The target is a bacterial MaoC family dehydratase.

Target sequence: MADFAFSSYVQVGEHRYRERFGLDFEDFVVGQVFKHRPGLTISQQDNVEESMDTLNQAMIHFDAHYASKTEFQRPLVVSTLTLQRLIGMTWKTFAKRVRILGWADISMTRPVFGGDTLYAETEIKDAQDIPGNPTCGKLTVITKGINQDGTMICSMEYDMLVYRRGAVPFENAGY

Starting binder sequence: GYEEYRRYLREAFMELKGVFMKYKDKLSMDEVKAKVSKAYRELMEKYKDDEIAQDAINMAYFMVIANVEDYFRYYRH

Structure prediction before any mutation:
């Protein structure tokens, strides 16, 4: 009922506030689009490290001399890095996500290079109650990656389990 | 626990990557993605009552599909 003086905070006692953690399952309506901010600039060093950490030995990602002789002319960011960074950008909206349930589609549509800034945007495609589950609902979304030029560089369609209103264990966890 | 997750992750990754490697030079990207996706759905059904396995299979699928996209779009030139 009452609006708090701080939009990022919820009053939990006299002179006591907690940060607002994402939306409840019931807050999501099919057709909503969430523009996630801030964006994130990926460096070529980040790209080299991801390639080595995942044992991706495709030289196009980390051998700049080789890459300069290809039609791309510079090292390409490995897709696992792009995708995982975009998922992380959705956190503030989906902070009550329990887990990702499954993937319907993962597509890369444009190359990404070191120095590119990525932004994420998510559209709600479906929201369903789970029979017999009073604590969570199932949310289906498409998250798009968009670069600094406004170009879509990838898309992911996936399902997630999200806490319903009141179901997050805040009190039990000391929040 | 974590050791169980790591075991499932290795196994799922090797299985899904195996499908990718088997067909990568024989089929189109969309056909390879379909083959990997079919194997993924079969694994998810096999472990439908095991959330740790499901989490590992989902991570493996995420990694393998990203590699399929990179292979067909960027490595095959």

All structures and binding effects here come from computation, with none measured.

## Round 1: Y40L/E51K

The binder's Tyr40 hydrogen-bonds to the backbone of the target's Trp103, and its Glu51 rests against the target's Arg99. Assume Y40L/E51K is introduced. Is binding predicted to drop?

Yes, sharply, so the starting design stays. No reliable bound arrangement emerges, leaving only chemistry to go on: leucine lacks tyrosine's hydroxyl, and lysine may repel Arg99.

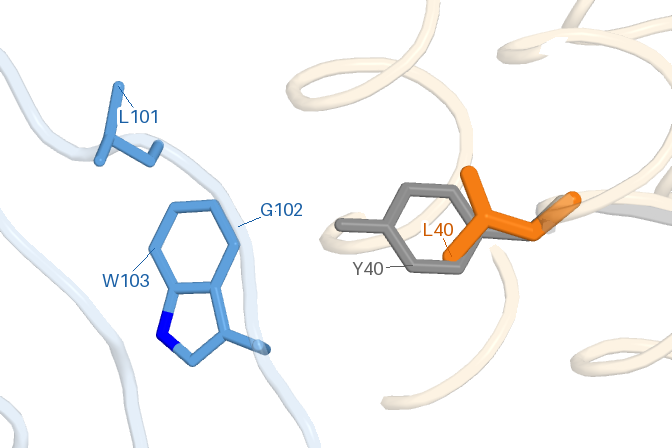
Y40L beside the target's Leu101, Gly102 and Trp103, with the old side chain gray, the new one orange and target residues blue. The close-ups each come from a single predicted structure, whose polar contacts are dashed; the description keeps to bonds found in a majority of the models.

## Round 2: R73N/Y75D

The binder's Arg73 lies along the target's Met108 and bonds to its backbone. Binder Tyr75 hydrogen-bonds to the target's Asn56 and His61 and touches Ala58 and Ile60. Should R73N/Y75D be considered a gain-of-binding variant?

Yes, it gains predicted binding and becomes the best design so far. Asn73 only grazes the target, while Asp75 keeps Ala58 and the His61 bond. Binder Tyr74 gains a hydrogen bond to the target's Arg110 backbone. Smaller neighbors may let it settle, though contacts alone explain little.

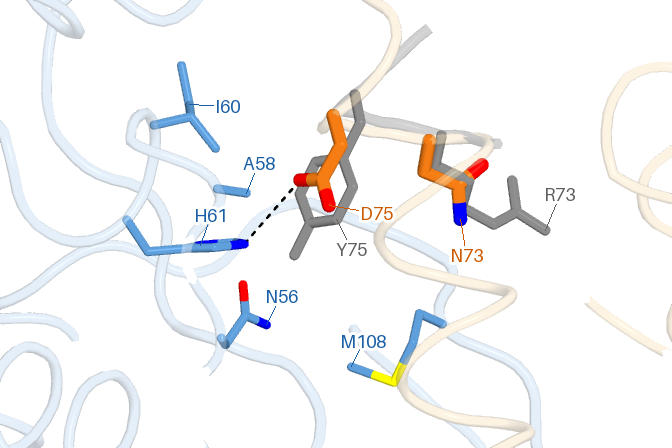
R73N/Y75D with the target's Asn56, Ala58, Ile60, His61 and Met108.

## Round 3: Y40I/E51Y/N67Q

Binder Tyr40 and Glu51 meet the target's Trp103 backbone and Arg99, while binder Asn67 brushes the target's Thr80. Would you expect Y40I/E51Y/N67Q to loosen the hold?

Yes, the modelled hold is far looser than in the best design so far. Ile40 makes no lasting contact, Tyr51 and Gln67 only skim the target, and binder Asn58 stops packing against Trp103. Losing the Tyr40 hydroxyl and the acid near Arg99 is again a plausible cause.

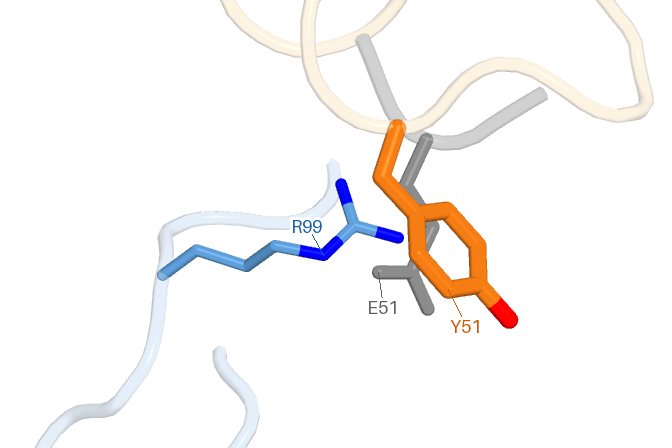
E51Y next to the target's Arg99.

## Round 4: K33R/F62I

Binder Lys33 hydrogen-bonds to the target's Ser107 and Ile106 backbone. Binder Phe62, in the third helix, nestles among the target's Leu83, Gln84 and Trp103. With K33R/F62I, is binding predicted to drop?

Yes, steeply, and the pair is discarded. Arg33 keeps lysine's bonds and adds a salt bridge to the target's Asp105, but Ile62 loses Gln84. Isoleucine, shorter and branched near the backbone, probably fills this hydrophobic pocket poorly.

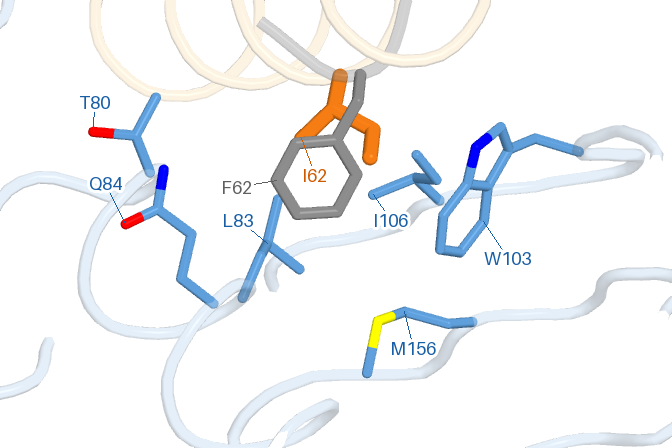
F62I among the target's Leu83, Gln84, Trp103 and Ile106.

## Round 5: Q54N/F62Q/A66V

Binder Gln54 hydrogen-bonds to the target's Arg99, binder Phe62 fills the pocket by Trp103, and binder Ala66 sits against the target's Ser79 and Thr80. Does Q54N/F62Q/A66V count as a gain-of-binding variant?

No, it loses much predicted binding and is set aside. Asn54 hardly reaches Arg99, Gln62 leaves Leu83 and Gln84 for Ile106, and Val66 loses Thr80. Binder Asp70 also loses its bond to the Ser79 backbone. Shorter reach, buried polarity and crowding could each contribute.

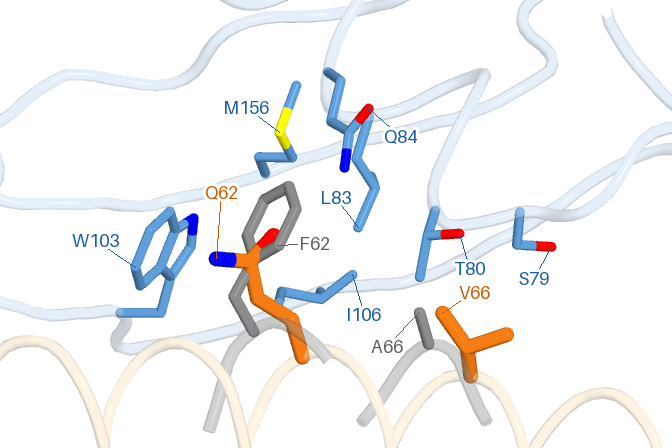
F62Q/A66V with the target's Ser79, Thr80, Leu83, Gln84 and Trp103.

## Round 6: K33F/D55W

Binder Lys33 bonds to the target's Ile106 and Ser107, and binder Asp55 forms a salt bridge with the target's Arg99. Would K33F/D55W loosen the binder's hold?

Yes, the predicted hold loosens greatly, and neither edit is kept. The binder finds no convincing placement. Bulky aromatic rings presumably cannot stand in for these charged, bond-forming side chains.

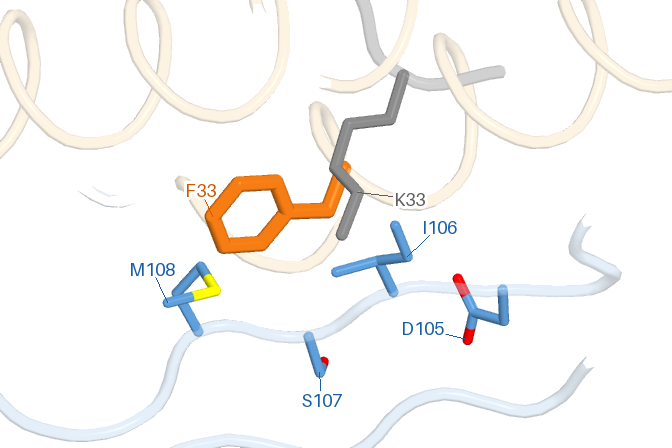
K33F beside the target's Asp105, Ile106, Ser107 and Met108.

## Round 7: F62V/D70A/Y74V

Binder Phe62 occupies its pocket, and binder Asp70 hydrogen-bonds to the side chain and backbone of the target's Ser79. Binder Tyr74 meets the target's Phe72, Leu76, Arg110 and Pro111. Assume F62V/D70A/Y74V is introduced. Does predicted binding fall?

Yes, a long way, so the best design so far stands. Val62 loses Leu83 and Gln84, Ala70 cannot make the Ser79 bonds, and Val74 retains only Leu76. Shrinking all three likely leaves gaps along the helix.

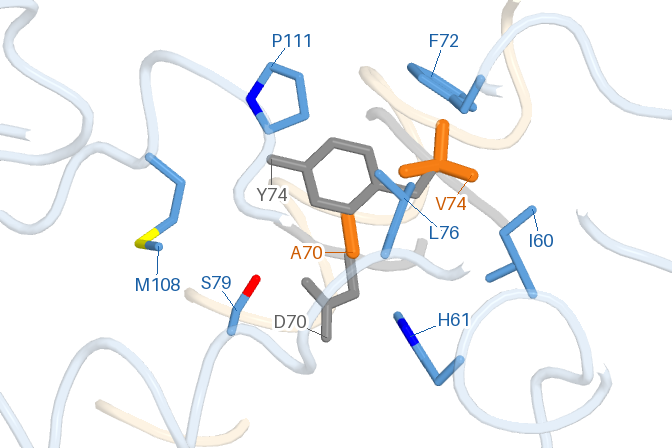
D70A/Y74V with the target's Phe72, Leu76, Ser79 and Pro111.

## Round 8: F62M/D75E

Binder Phe62 contacts the target's Leu83, Gln84 and Trp103, while binder Asp75 touches the target's Ala58 and bonds to His61. Should F62M/D75E be considered a gain-of-binding variant?

No, predicted binding is about neutral, and the edits are not adopted. Met62 reaches Leu83, Trp103 and Ile106, and Glu75 repeats aspartate's contacts. Flexible, nonpolar methionine seems able to fill the ring's space.

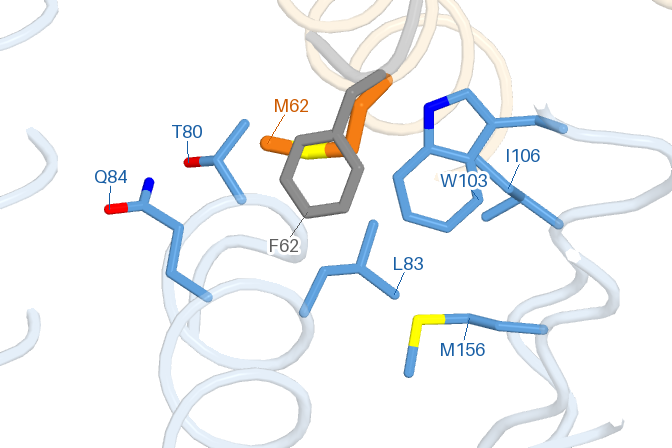
F62M among the target's Leu83, Gln84, Trp103 and Ile106.

## Round 9: E69D/D75E

Binder Glu69 lies across the target's Ser107 and Met108 and bonds to the Met108 backbone. Binder Asp75 meets the target's Ala58 and His61. Would you expect E69D/D75E to loosen the hold?

Yes, the computed hold loosens, and the pair is dropped. Asp69 keeps Met108 but loses Ser107, and binder His77 loses its bond to the target's Glu71. Since Glu75 again preserves its contacts, the shorter side chain at 69 is the likelier cause.

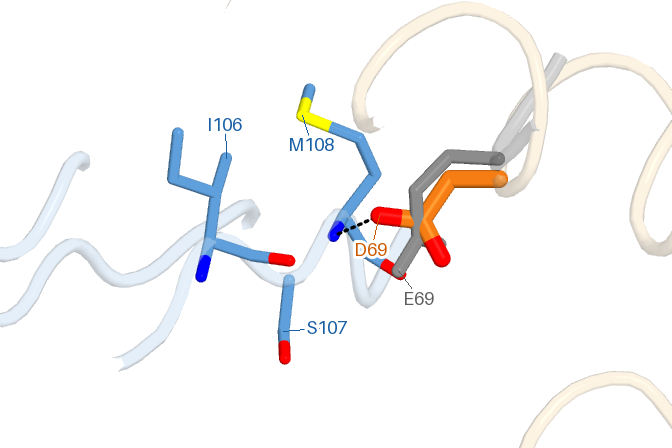
E69D with the target's Ile106, Ser107 and Met108.

## Round 10: E11A/E69F

Binder Glu11, in the first helix, has no lasting contact with the target, while binder Glu69 meets the target's Ser107 and Met108. Suppose E11A/E69F is introduced. Is binding predicted to drop?

No, it is predicted to rise, making this the best design so far. Phe69 gives up the backbone bond but covers the target's Ile106, Ser107 and Met108. Binder Lys33 gains a salt bridge to the target's Asp105, and binder Tyr74 reaches the target's His61. Broader nonpolar coverage of the strand may help, though Ala11, still off the interface, could contribute indirectly.

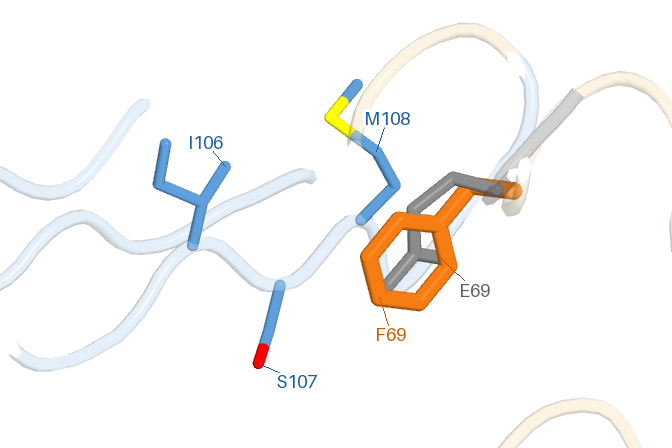
E69F with the target's Ile106, Ser107 and Met108.

## Round 11: E3A/M29L/M63F

Binder Glu3 and Met29 have no regular target partners, and binder Met63 just brushes the target's Thr80. Is E3A/M29L/M63F a gain-of-binding variant?

Yes, it gains predicted binding, and all three edits carry forward. Ala3 and Leu29 remain off the interface, while Phe63 settles against the target's Thr80 and Gln84. The ring plausibly covers unused helix surface, although its effect is not isolated.

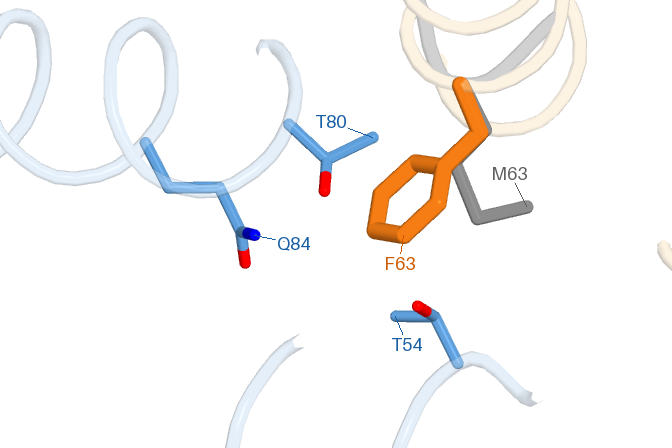
M63F near the target's Thr54, Thr80 and Gln84.

## Round 12: F62L/F69H/H77R

Binder Phe62 sits in its pocket, and binder Phe69 covers the target's Ile106 to Met108. The binder's terminal His77 touches the target's Phe72 and bonds through its own backbone to the target's Tyr66. Would F62L/F69H/H77R loosen the hold?

No, the predicted hold is essentially unchanged, and the best design so far stays. Leu62 trades Gln84 for the target's Ile87, His69 trades Ile106 for a Met108 backbone bond, and Arg77 only grazes Tyr66. These exchanges may roughly balance.

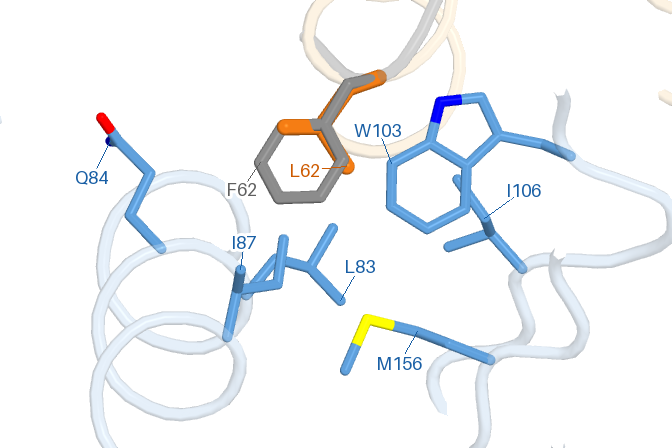
F62L among the target's Leu83, Gln84, Ile87 and Trp103.

## Round 13: Q54D/A66S/Y74M

Binder Gln54 bonds to the target's Arg99, and binder Ala66 abuts the target's Ser79 and Thr80. Binder Tyr74 lies among the target's His61, Phe72, Leu76 and Pro111. Assume Q54D/A66S/Y74M is introduced. Is binding predicted to drop?

Yes, heavily, and nothing is kept. Asp54 scarcely meets Arg99 despite its opposite charge, while Ser66 keeps alanine's contacts. Met74 touches only the target's Ile60, and binder Asp75 loses its partners. Without the ring, this end of the helix may come adrift.

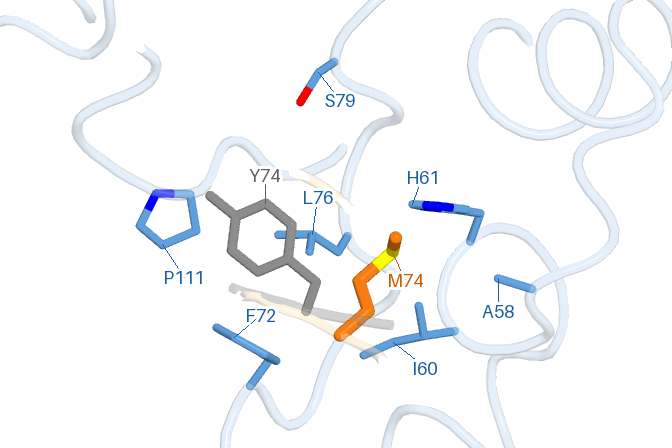
Y74M with the target's Ile60, His61, Phe72, Leu76 and Pro111.

## Round 14: A66N/F69Y

Binder Ala66 faces the target's Ser79 and Thr80, and binder Phe69 spans the target's Ile106 to Met108. Should A66N/F69Y be considered a gain-of-binding variant?

No, it loses a great deal of predicted binding and is discarded. Asn66 adds a hydrogen bond to the Thr80 backbone and Tyr69 one to Ser107, but Tyr69 leaves Ile106 and binder Asp70 stops packing against Ser79. The new bonds may not repay the cost of fitting larger polar groups here.

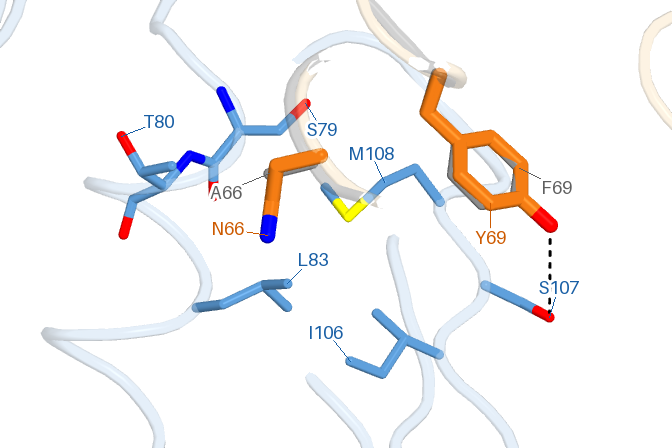
A66N/F69Y with the target's Ser79, Thr80, Ile106, Ser107 and Met108.

## Round 15: F62I/D70L

Binder Phe62 contacts the target's Leu83, Gln84 and Trp103, and binder Asp70 bonds to the target's Ser79. Would you expect F62I/D70L to loosen the hold?

Yes, the modelled hold is much looser, so the pair is dropped. Ile62 keeps only Trp103, and Leu70 leaves Ser79 for the target's His61. Binder Ala66 loses Ser79 and Thr80, suggesting that the helix shifts away.

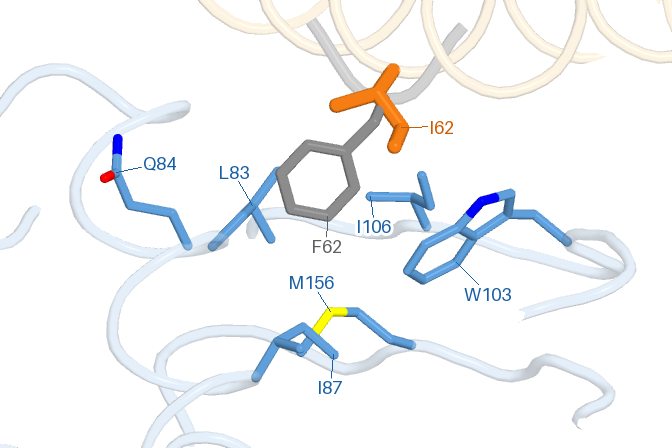
F62I among the target's Leu83, Gln84, Ile87 and Trp103.

## What the target wants

The best design overall comes from round 11 and carries E3A/E11A/M29L/M63F/E69F/R73N/Y75D. It is predicted to bind far better than the starting design, with a confidently modelled interface.

Final binder sequence: GYAEYRRYLRAAFMELKGVFMKYKDKLSLDEVKAKVSKAYRELMEKYKDDEIAQDAINMAYFFVIANVFDYFNYDRH

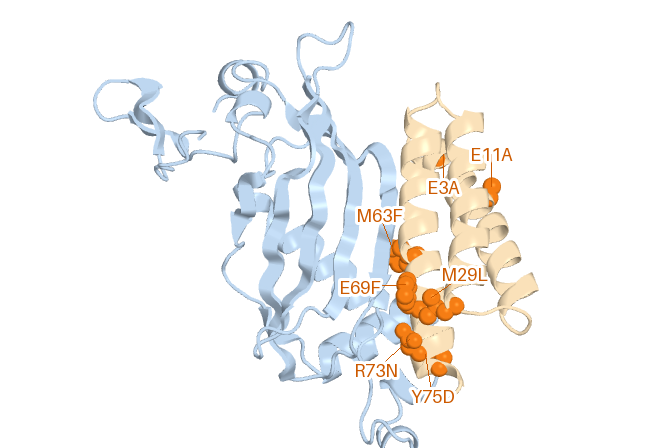
The whole final complex, with the target pale blue, the binder pale orange and side chains that differ from the start as orange spheres.

Edits always came in groups, so preferences at single positions are inferences. The predictions favor a nonpolar core on the binder's third helix. Position 62 suits phenylalanine, methionine or leucine against the target's Leu83 and Trp103. The best design also has phenylalanine at 63 and 69, a small alanine at 66, and Tyr74 among the target's loop residues. Binder Tyr61 and Ile65, never varied, cover the target's Ile106.

Around that core, the predictions favor polar groups with the right reach. Binder Lys33, Tyr40 and Asn58 bond to the backbone of the target's strands, and binder Glu51, Gln54 and Asp55 surround the target's Arg99. Binder Asp70 holds the target's Ser79, and either acid at 75 bonds to the target's His61.

The predictions argue against isoleucine, valine or glutamine at 62, anything larger than alanine at 66, shortening Gln54, and giving up Tyr40, Asp70 or Tyr74. An extra hydrogen bond or salt bridge does not ensure better predicted binding when nearby packing is lost.